# Fitting a nanobody to toxin YoeB

How can one binder suit both oily side chains and positive charges? This site on toxin YoeB, from the Parcubacteria group, sets aromatic rings beside several lysines, so a partner must keep water off the former without stranding the latter.

The target sequence is: MPRINKSSTTPRFEKSFRNLSGEIRKSAEKKIVLFESEFLHPSLKTHKLKGPLSNFWAFSITKSYRVLFRFLKSNEVIYYDIDTHDIYKK

The starting nanobody is: QVQLQESGGGLVQAGGSLRLSCAVSGISVDDVIMYWYRQAPGKQRELVAIILEPDVIYYADSAKGRFTISRDNTKNTVYLQMDNLKPEDTAVYYCNALDGSTDYWGQGTQVTVSS

Structure prediction before any mutation:
């Protein structure tokens, strides 16, 4: 399974990440490491979004927090946002 | 209901080519992760290729350089072009769709490569 070799962020992701509690931020850091090493690991529940956000993908940080991202190419992603379940607009 | 139907298998001599198709109904191929797996007699099922987006594709080492996965959203179909086939490629080939946590499987198509 190829790895994510390069990642970038948007200003929206950076703002949301800064606003996380220390506990959630630490969990996010751990899960992003796992994602970049094995992005289809079952615990991440990586999936493509449907409807208005159909150009985006998501993976889980905790049971309530998700990272919104896009592939730029096979080994490269851009992280768009990190937030609770409302990231999908339910 | 989601259905996956593989086709295009058959008997081919070593060095030859085959193109497998996976026709999908009930779900859009561009909304899910699409996989090709294969299983030879007496062996565990193994990954062959994955397509997440038209330009986000992964191959197993055994397939790299010889096989090409693609999809056609207008036909809702995923393909596996297999070139320079070898006897060790002989297996039943399965397509699989992962929609969130739900897997859908086809019934498989036999590929037999003779020397």
């Amino acid at each position: 399974m190829p790895r994510i070799n390069k990642s970038s962020t948007t200003p929206r992701f950076e703002k949301s990440f800064r606003n996380l509690s220390g506990e959630i931020r630490k969990s996010a850091e751990k899960k992003i490491v796992l994602f970049e090493s094995e992005f289809l690991h079952p615990s991440l529940k990586t999936h493509k979004l449907k409807g208005p956000l159909s150009n985006f993908w998501a993976f889980s940080i905790t049971k309530s927090y998700r990272v919104l991202f896009r592939f730029l190419k096979s080994n490269e992603v851009i992280y768009y946002d990190i937030d609770t379940h409302d990231i999908y607009k339910k | 209901q989601v259905q996956l139907q593989e086709s295009g298998g058959g008997l081919v001599q070593a060095g030859g080519s085959l193109r497998l198709s996976c026709a999908v109904s009930g779900i859009s191929v561009d909304d899910v992760i699409m996989y090709w797996y294969r299983q030879a007699p007496g062996k565990q099922r193994e990954l062959v290729a994955i397509i997440l987006e038209p330009d986000v594709i992964y191959y197993a080492d055994s397939a790299k350089g010889r096989f090409t996965i693609s999809r056609d959203n207008t036909k809702n179909t995923v393909y596996l072009q297999m070139d320079n086939l070898k006897p060790e490629d002989t297996a039943v080939y399965y397509c699989n769709a992962l929609d969130g946590s739900t897997d859908y499987w086809g019934q498989g198509t036999q590929v037999t490569v003779s020397s």

Structures and outcomes are computed rather than measured, with each effect resting on how a prediction model scores the interface. Numbering runs sequentially along each chain, not by an antibody scheme. Each round alters the parent, the best nanobody so far.

## The binding loops

What do Asp31→Ile in CDR1 and Tyr58→Ile in CDR2 do? Asp31 lies against target Lys50, while Tyr58 rests on target Pro2, Phe39 and Ser74 and hydrogen-bonds to that serine's backbone. The variant ranks far lower and cannot be placed reliably. Isoleucine's side chain cannot form that bond, though either substitution could be responsible.

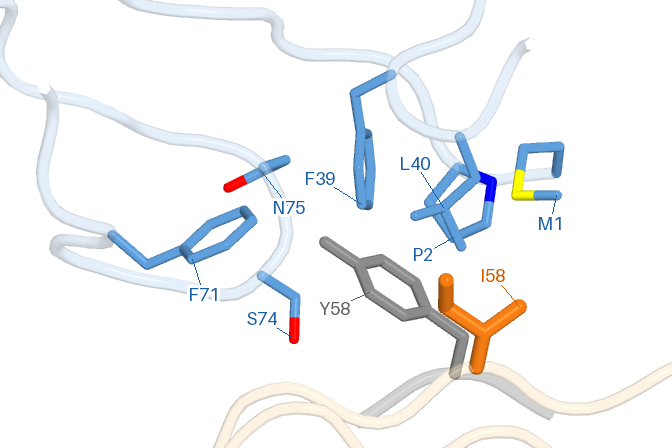
Tyr58→Ile, with the old side chain gray, the new one orange and target residues, including Pro2, Phe39 and Ser74, blue. These views use one predicted model apiece and draw its polar contacts as dashes; only those that persist from model to model count as bonds in the text.

What about Glu53→Ser in CDR2 with Asp99→Glu in CDR3? Glu53 forms a salt bridge with target Lys48 and both touches and hydrogen-bonds to target Trp57; Asp99 pairs with target Lys50. The modelled interaction gets much weaker, with no dependable pose. Serine lacks glutamate's charge and reach, a plausible cause, but the longer acid at 99 may also matter.

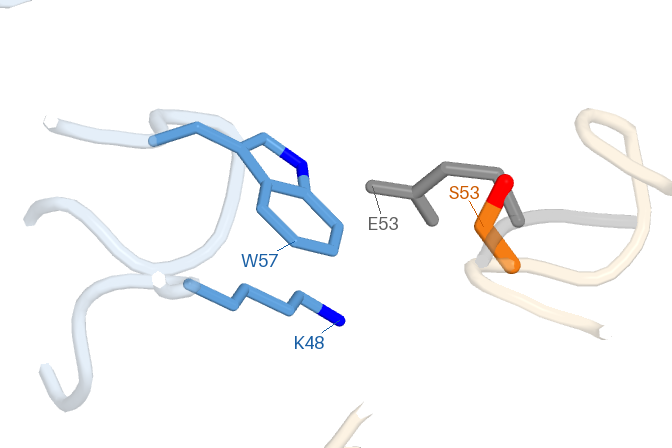
Glu53→Ser beside target Lys48 and Trp57.

How does Gly100→Lys in CDR3 fare? The glycine only grazes target His47. This design is more likely to bind, by the model, and becomes the parent. Lys100 lies against that histidine, so its long hydrocarbon stem probably supplies packing that glycine cannot.

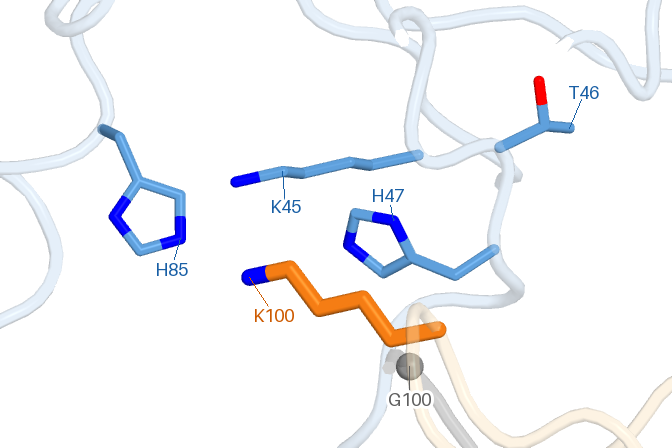
Gly100→Lys near target Lys45, Thr46, His47 and His85.

## CDR2 and the aromatic patch

What follows from Ile50→Tyr with Tyr58→Phe? Both original residues touch target Pro2, and Tyr58 also meets target Phe39 and Ser74. The result is far inferior by the score, and its placement is uncertain. Extra bulk at 50 or the missing hydroxyl at 58 could explain it.

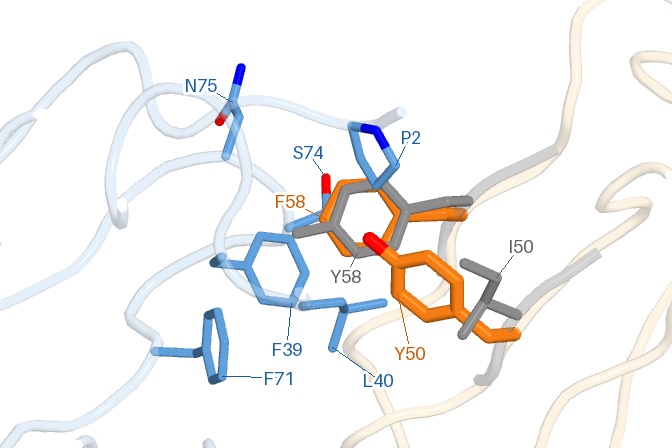
Ile50→Tyr and Tyr58→Phe among target Pro2, Phe39, Leu40 and Ser74.

How do Leu52→Tyr and Tyr58→Trp affect the fit? Leu52 nestles among target Phe39, Trp57 and Phe71, sharing Phe39 with the binder's Tyr58. By the model, binding becomes far less likely, and no trustworthy pose emerges. Both replacements are larger and may crowd the patch.

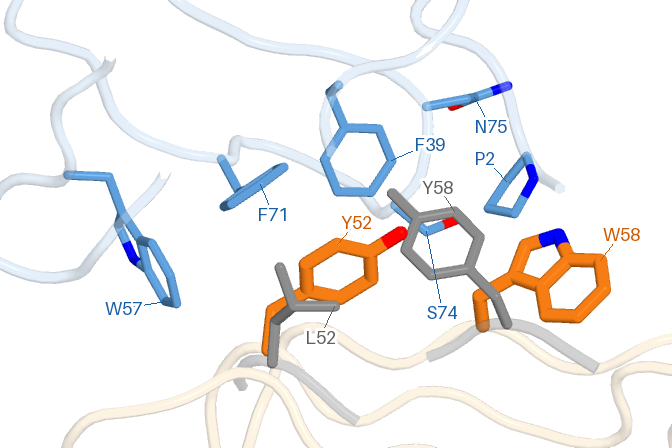
Leu52→Tyr and Tyr58→Trp with target Phe39, Trp57, Phe71 and Ser74.

What does Ile50→Tyr do alone? The parent's isoleucine sits against target Pro2. The design ranks far lower, again without a reliable arrangement. This substitution is thus damaging by itself, perhaps because the ring lacks room, and the effect of the earlier Tyr58→Phe remains unknown.

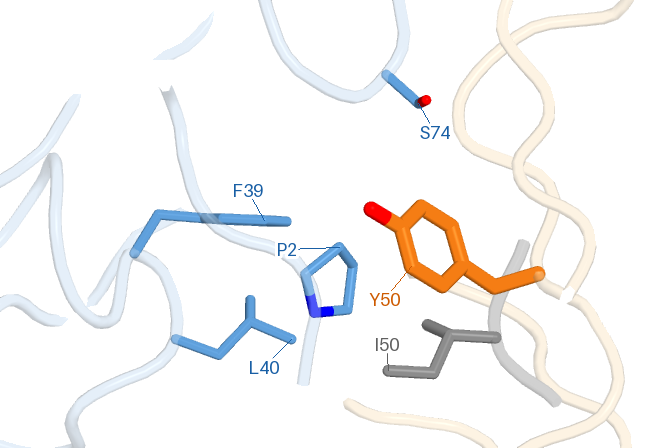
Ile50→Tyr near target Pro2, Phe39, Leu40 and Ser74.

What happens with Glu53→Asn? The glutamate engages both the charge of target Lys48 and the ring of target Trp57. The variant is far inferior by the score, and its contacts cannot be assigned. Asparagine can hydrogen-bond but is shorter and neutral, suggesting that polarity alone is insufficient.

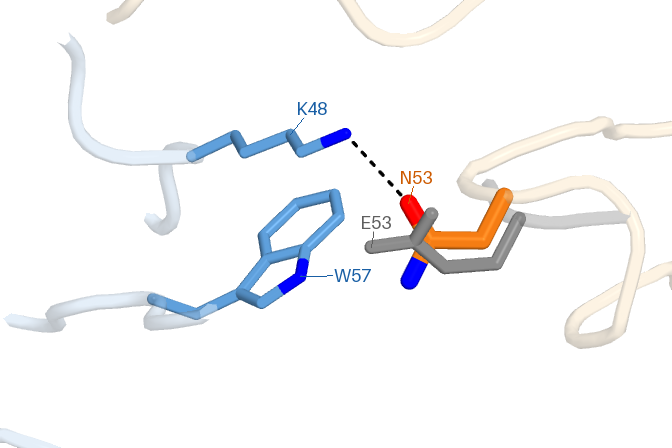
Glu53→Asn beside target Lys48 and Trp57.

## CDR1 and the far end of CDR2

How does the site respond to Asp31→Glu with Tyr58→Glu? Asp31 contacts target Lys50, and Tyr58 covers target Pro2, Phe39 and Ser74. The modelled interaction weakens greatly, leaving no settled pose. A carboxylate at 58 would probably shed water against nonpolar groups without compensation, although its effect is not isolated.

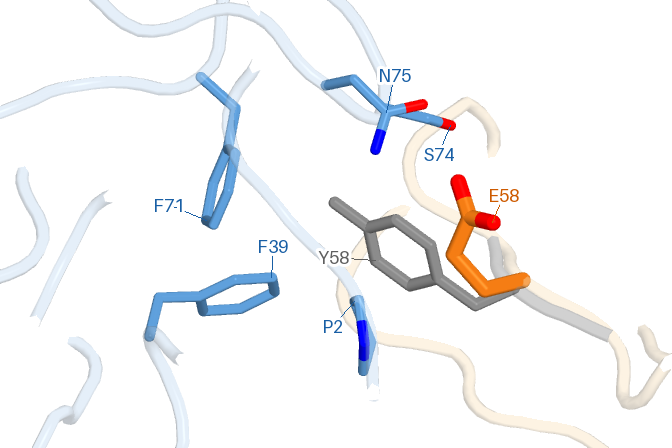
Tyr58→Glu, laid onto the parent's pose, near target Pro2, Phe39 and Ser74.

And Tyr58→Met by itself? Tyrosine combines ring packing with a hydrogen bond to the backbone of target Ser74. This variant is far less likely to bind, by the model, which cannot position it with confidence. Methionine is hydrophobic but offers neither a flat ring nor a side-chain donor, and either loss could matter.

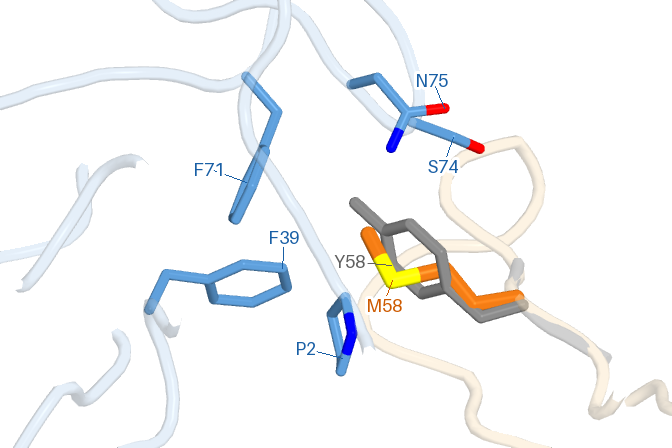
Tyr58→Met near target Pro2, Phe39 and Ser74.

What comes of Asp30→Lys with Asp31→Asn? In this parent, Asp30 makes a backbone hydrogen bond and a salt bridge with target Lys48, while Asp31 touches target Lys50. The pair ranks far lower, with no credible pose. Removing two acids and adding a positive charge likely turns attraction to these lysines into repulsion.

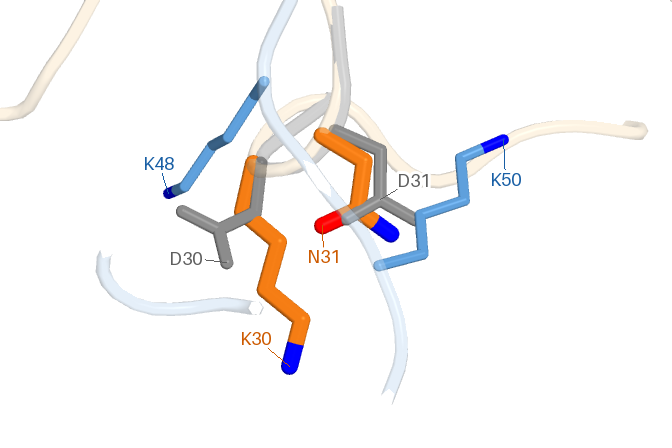
Asp30→Lys and Asp31→Asn, laid onto the parent's pose, beside target Lys48 and Lys50.

## CDR3 and the neighbouring contacts

What is the effect of Tyr58→His with Ser101→Glu? Tyr58 sits on target Pro2, Phe39 and Ser74, whereas Ser101 scarcely reaches target Lys45. The modelled interaction gets stronger, and both substitutions carry forward. His58 preserves the packing and the hydrogen bond to the target's Ser74 backbone, while Glu101 lies along target Lys45 and forms a salt bridge. That charge pair is a plausible source of the gain, but histidine may contribute too.

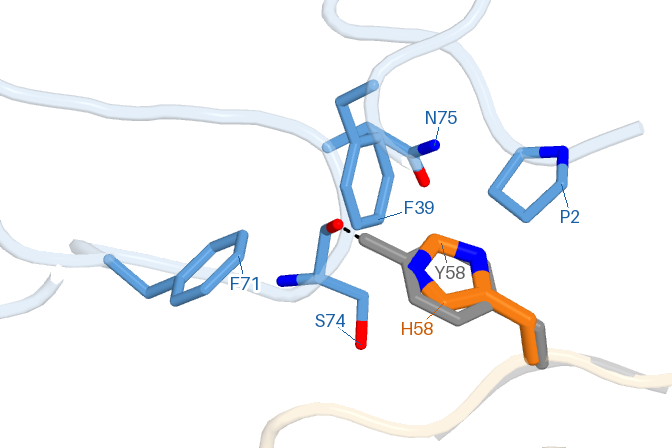
Tyr58→His against target Pro2, Phe39 and Ser74.

What if His58→Tyr and Lys100→Gly restore two starting residues? His58 contacts target Pro2, Phe39 and Ser74, and Lys100 leans on target His47. By the score, the result is far inferior. Tyr58 keeps the histidine's contacts, but Gly100 has no consistent partner. Elsewhere, binder Tyr35 loses target Leu40 and binder Ile50 loses target Pro2. Given its earlier benefit, Lys100 may help seat the whole nanobody, though this round does not separate the substitutions.

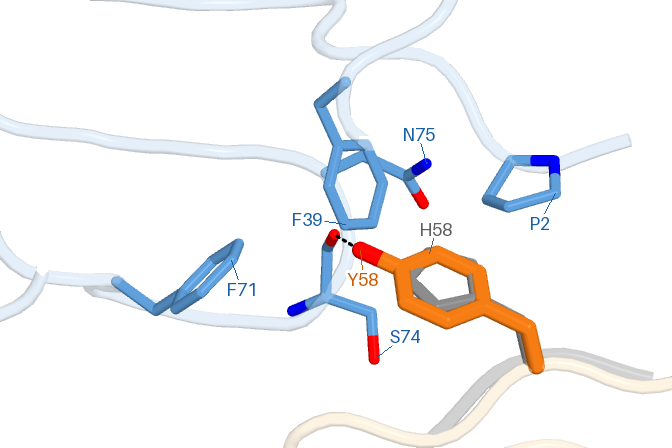
His58→Tyr against target Pro2, Phe39 and Ser74.

Where do Tyr35→Phe in CDR1 and Leu98→Arg in CDR3 lead? Tyr35 rests on target Leu40, and Leu98 makes no lasting target contact. The design is superior by the score and becomes the parent. Phe35 stays on that target leucine, which Arg98 just brushes. These small contact changes do not explain the gain.

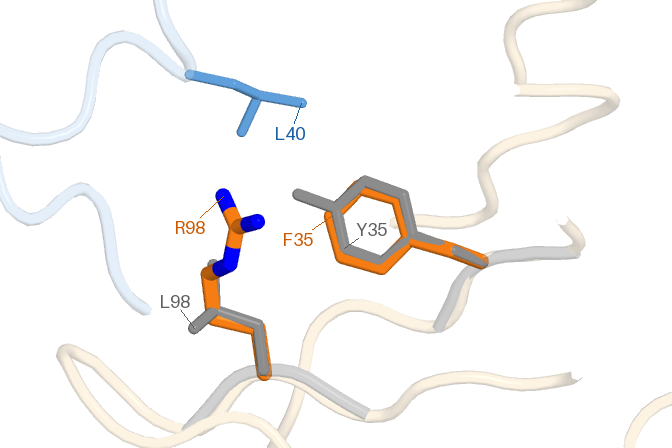
Tyr35→Phe and Leu98→Arg around target Leu40.

## Around target Trp57 and Lys48

How do Asp30→Ser and Leu52→Ala compare with the parent? Asp30 has a backbone hydrogen bond to target Lys48, and Leu52 spans target Phe39, Trp57 and Phe71. The variant ranks far lower. Ser30 retains the bond, but Ala52 reaches only the tryptophan. Lost hydrophobic packing is the likely cause, possibly compounded by the missing charge at 30.

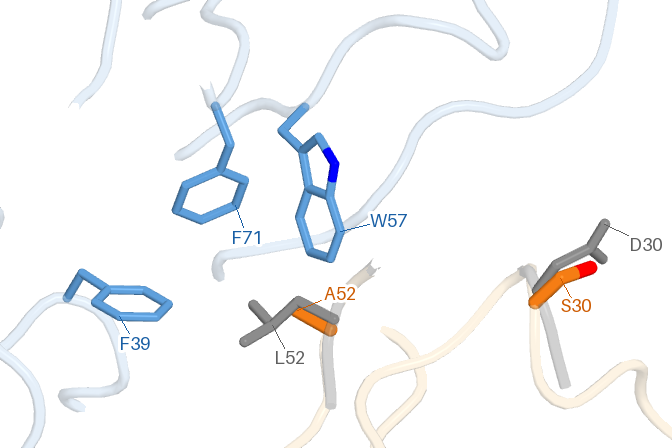
Leu52→Ala and Asp30→Ser, shown with target Phe39, Trp57 and Phe71.

What does Glu53→Val change? Glutamate supplies the salt bridge to target Lys48 and the hydrogen bond to target Trp57. The modelled interaction becomes much weaker. Valine makes only glancing contact with either, and like serine and asparagine it seems to lack the necessary length and charge.

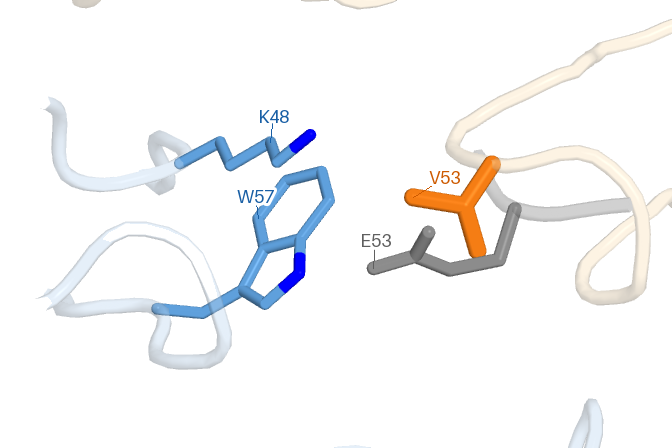
Glu53→Val beside target Lys48 and Trp57.

What results from Leu52→Ile with Lys100→Leu? Leu52 sits in the target's aromatic patch, and Lys100 meets target His47. The model rates this design far less likely to bind. Both new residues keep the same partners, so the contacts leave the drop unexplained. Altered branching at 52 or lost charge at 100 might be involved.

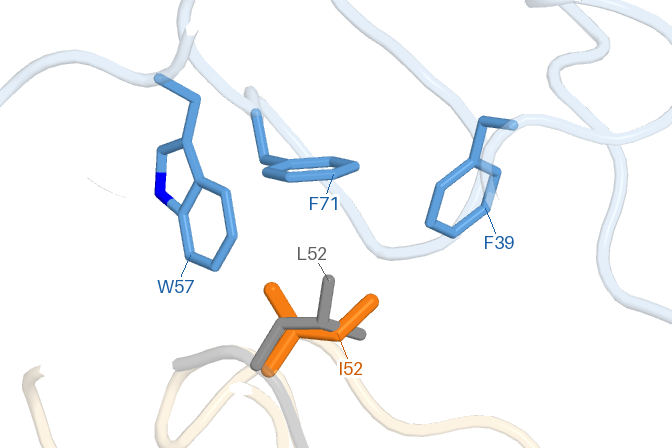
Leu52→Ile among target Phe39, Trp57 and Phe71.

## The whole interface

The best design carries Tyr35→Phe, Tyr58→His, Leu98→Arg, Gly100→Lys and Ser101→Glu. It ranks far higher than the start, and its interface is predicted with confidence.

Its sequence is: QVQLQESGGGLVQAGGSLRLSCAVSGISVDDVIMFWYRQAPGKQRELVAIILEPDVIHYADSAKGRFTISRDNTKNTVYLQMDNLKPEDTAVYYCNARDKETDYWGQGTQVTVSS

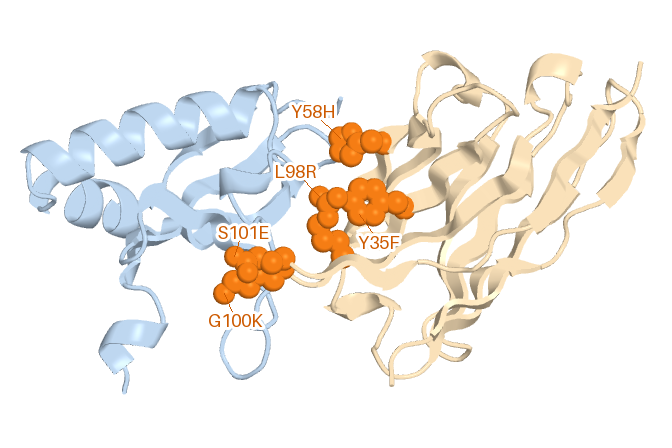
The final complex, with the target pale blue, the binder pale orange and side chains that differ from the start as orange spheres.

What, then, does this target want? The predictions favor a closely fitted CDR2: leucine at 52 against the aromatic patch, isoleucine at 50 against target Pro2 and Leu40, and glutamate at 53 reaching target Lys48 and Trp57. At 58 they favor a ring that can hydrogen-bond to the target's Ser74 backbone, as histidine and tyrosine do.

Around this core, the favored design places acids at 30, 31, 99 and 101 toward the target's lysines, sets Lys100 against target His47, and includes Phe35 and Arg98, tested only together. The predictions argue most directly against short neutral residues at 53, tyrosine at 50 and methionine at 58. Paired substitutions also caution against reshaping Leu52, replacing Lys100 or stripping CDR1 of its negative charge.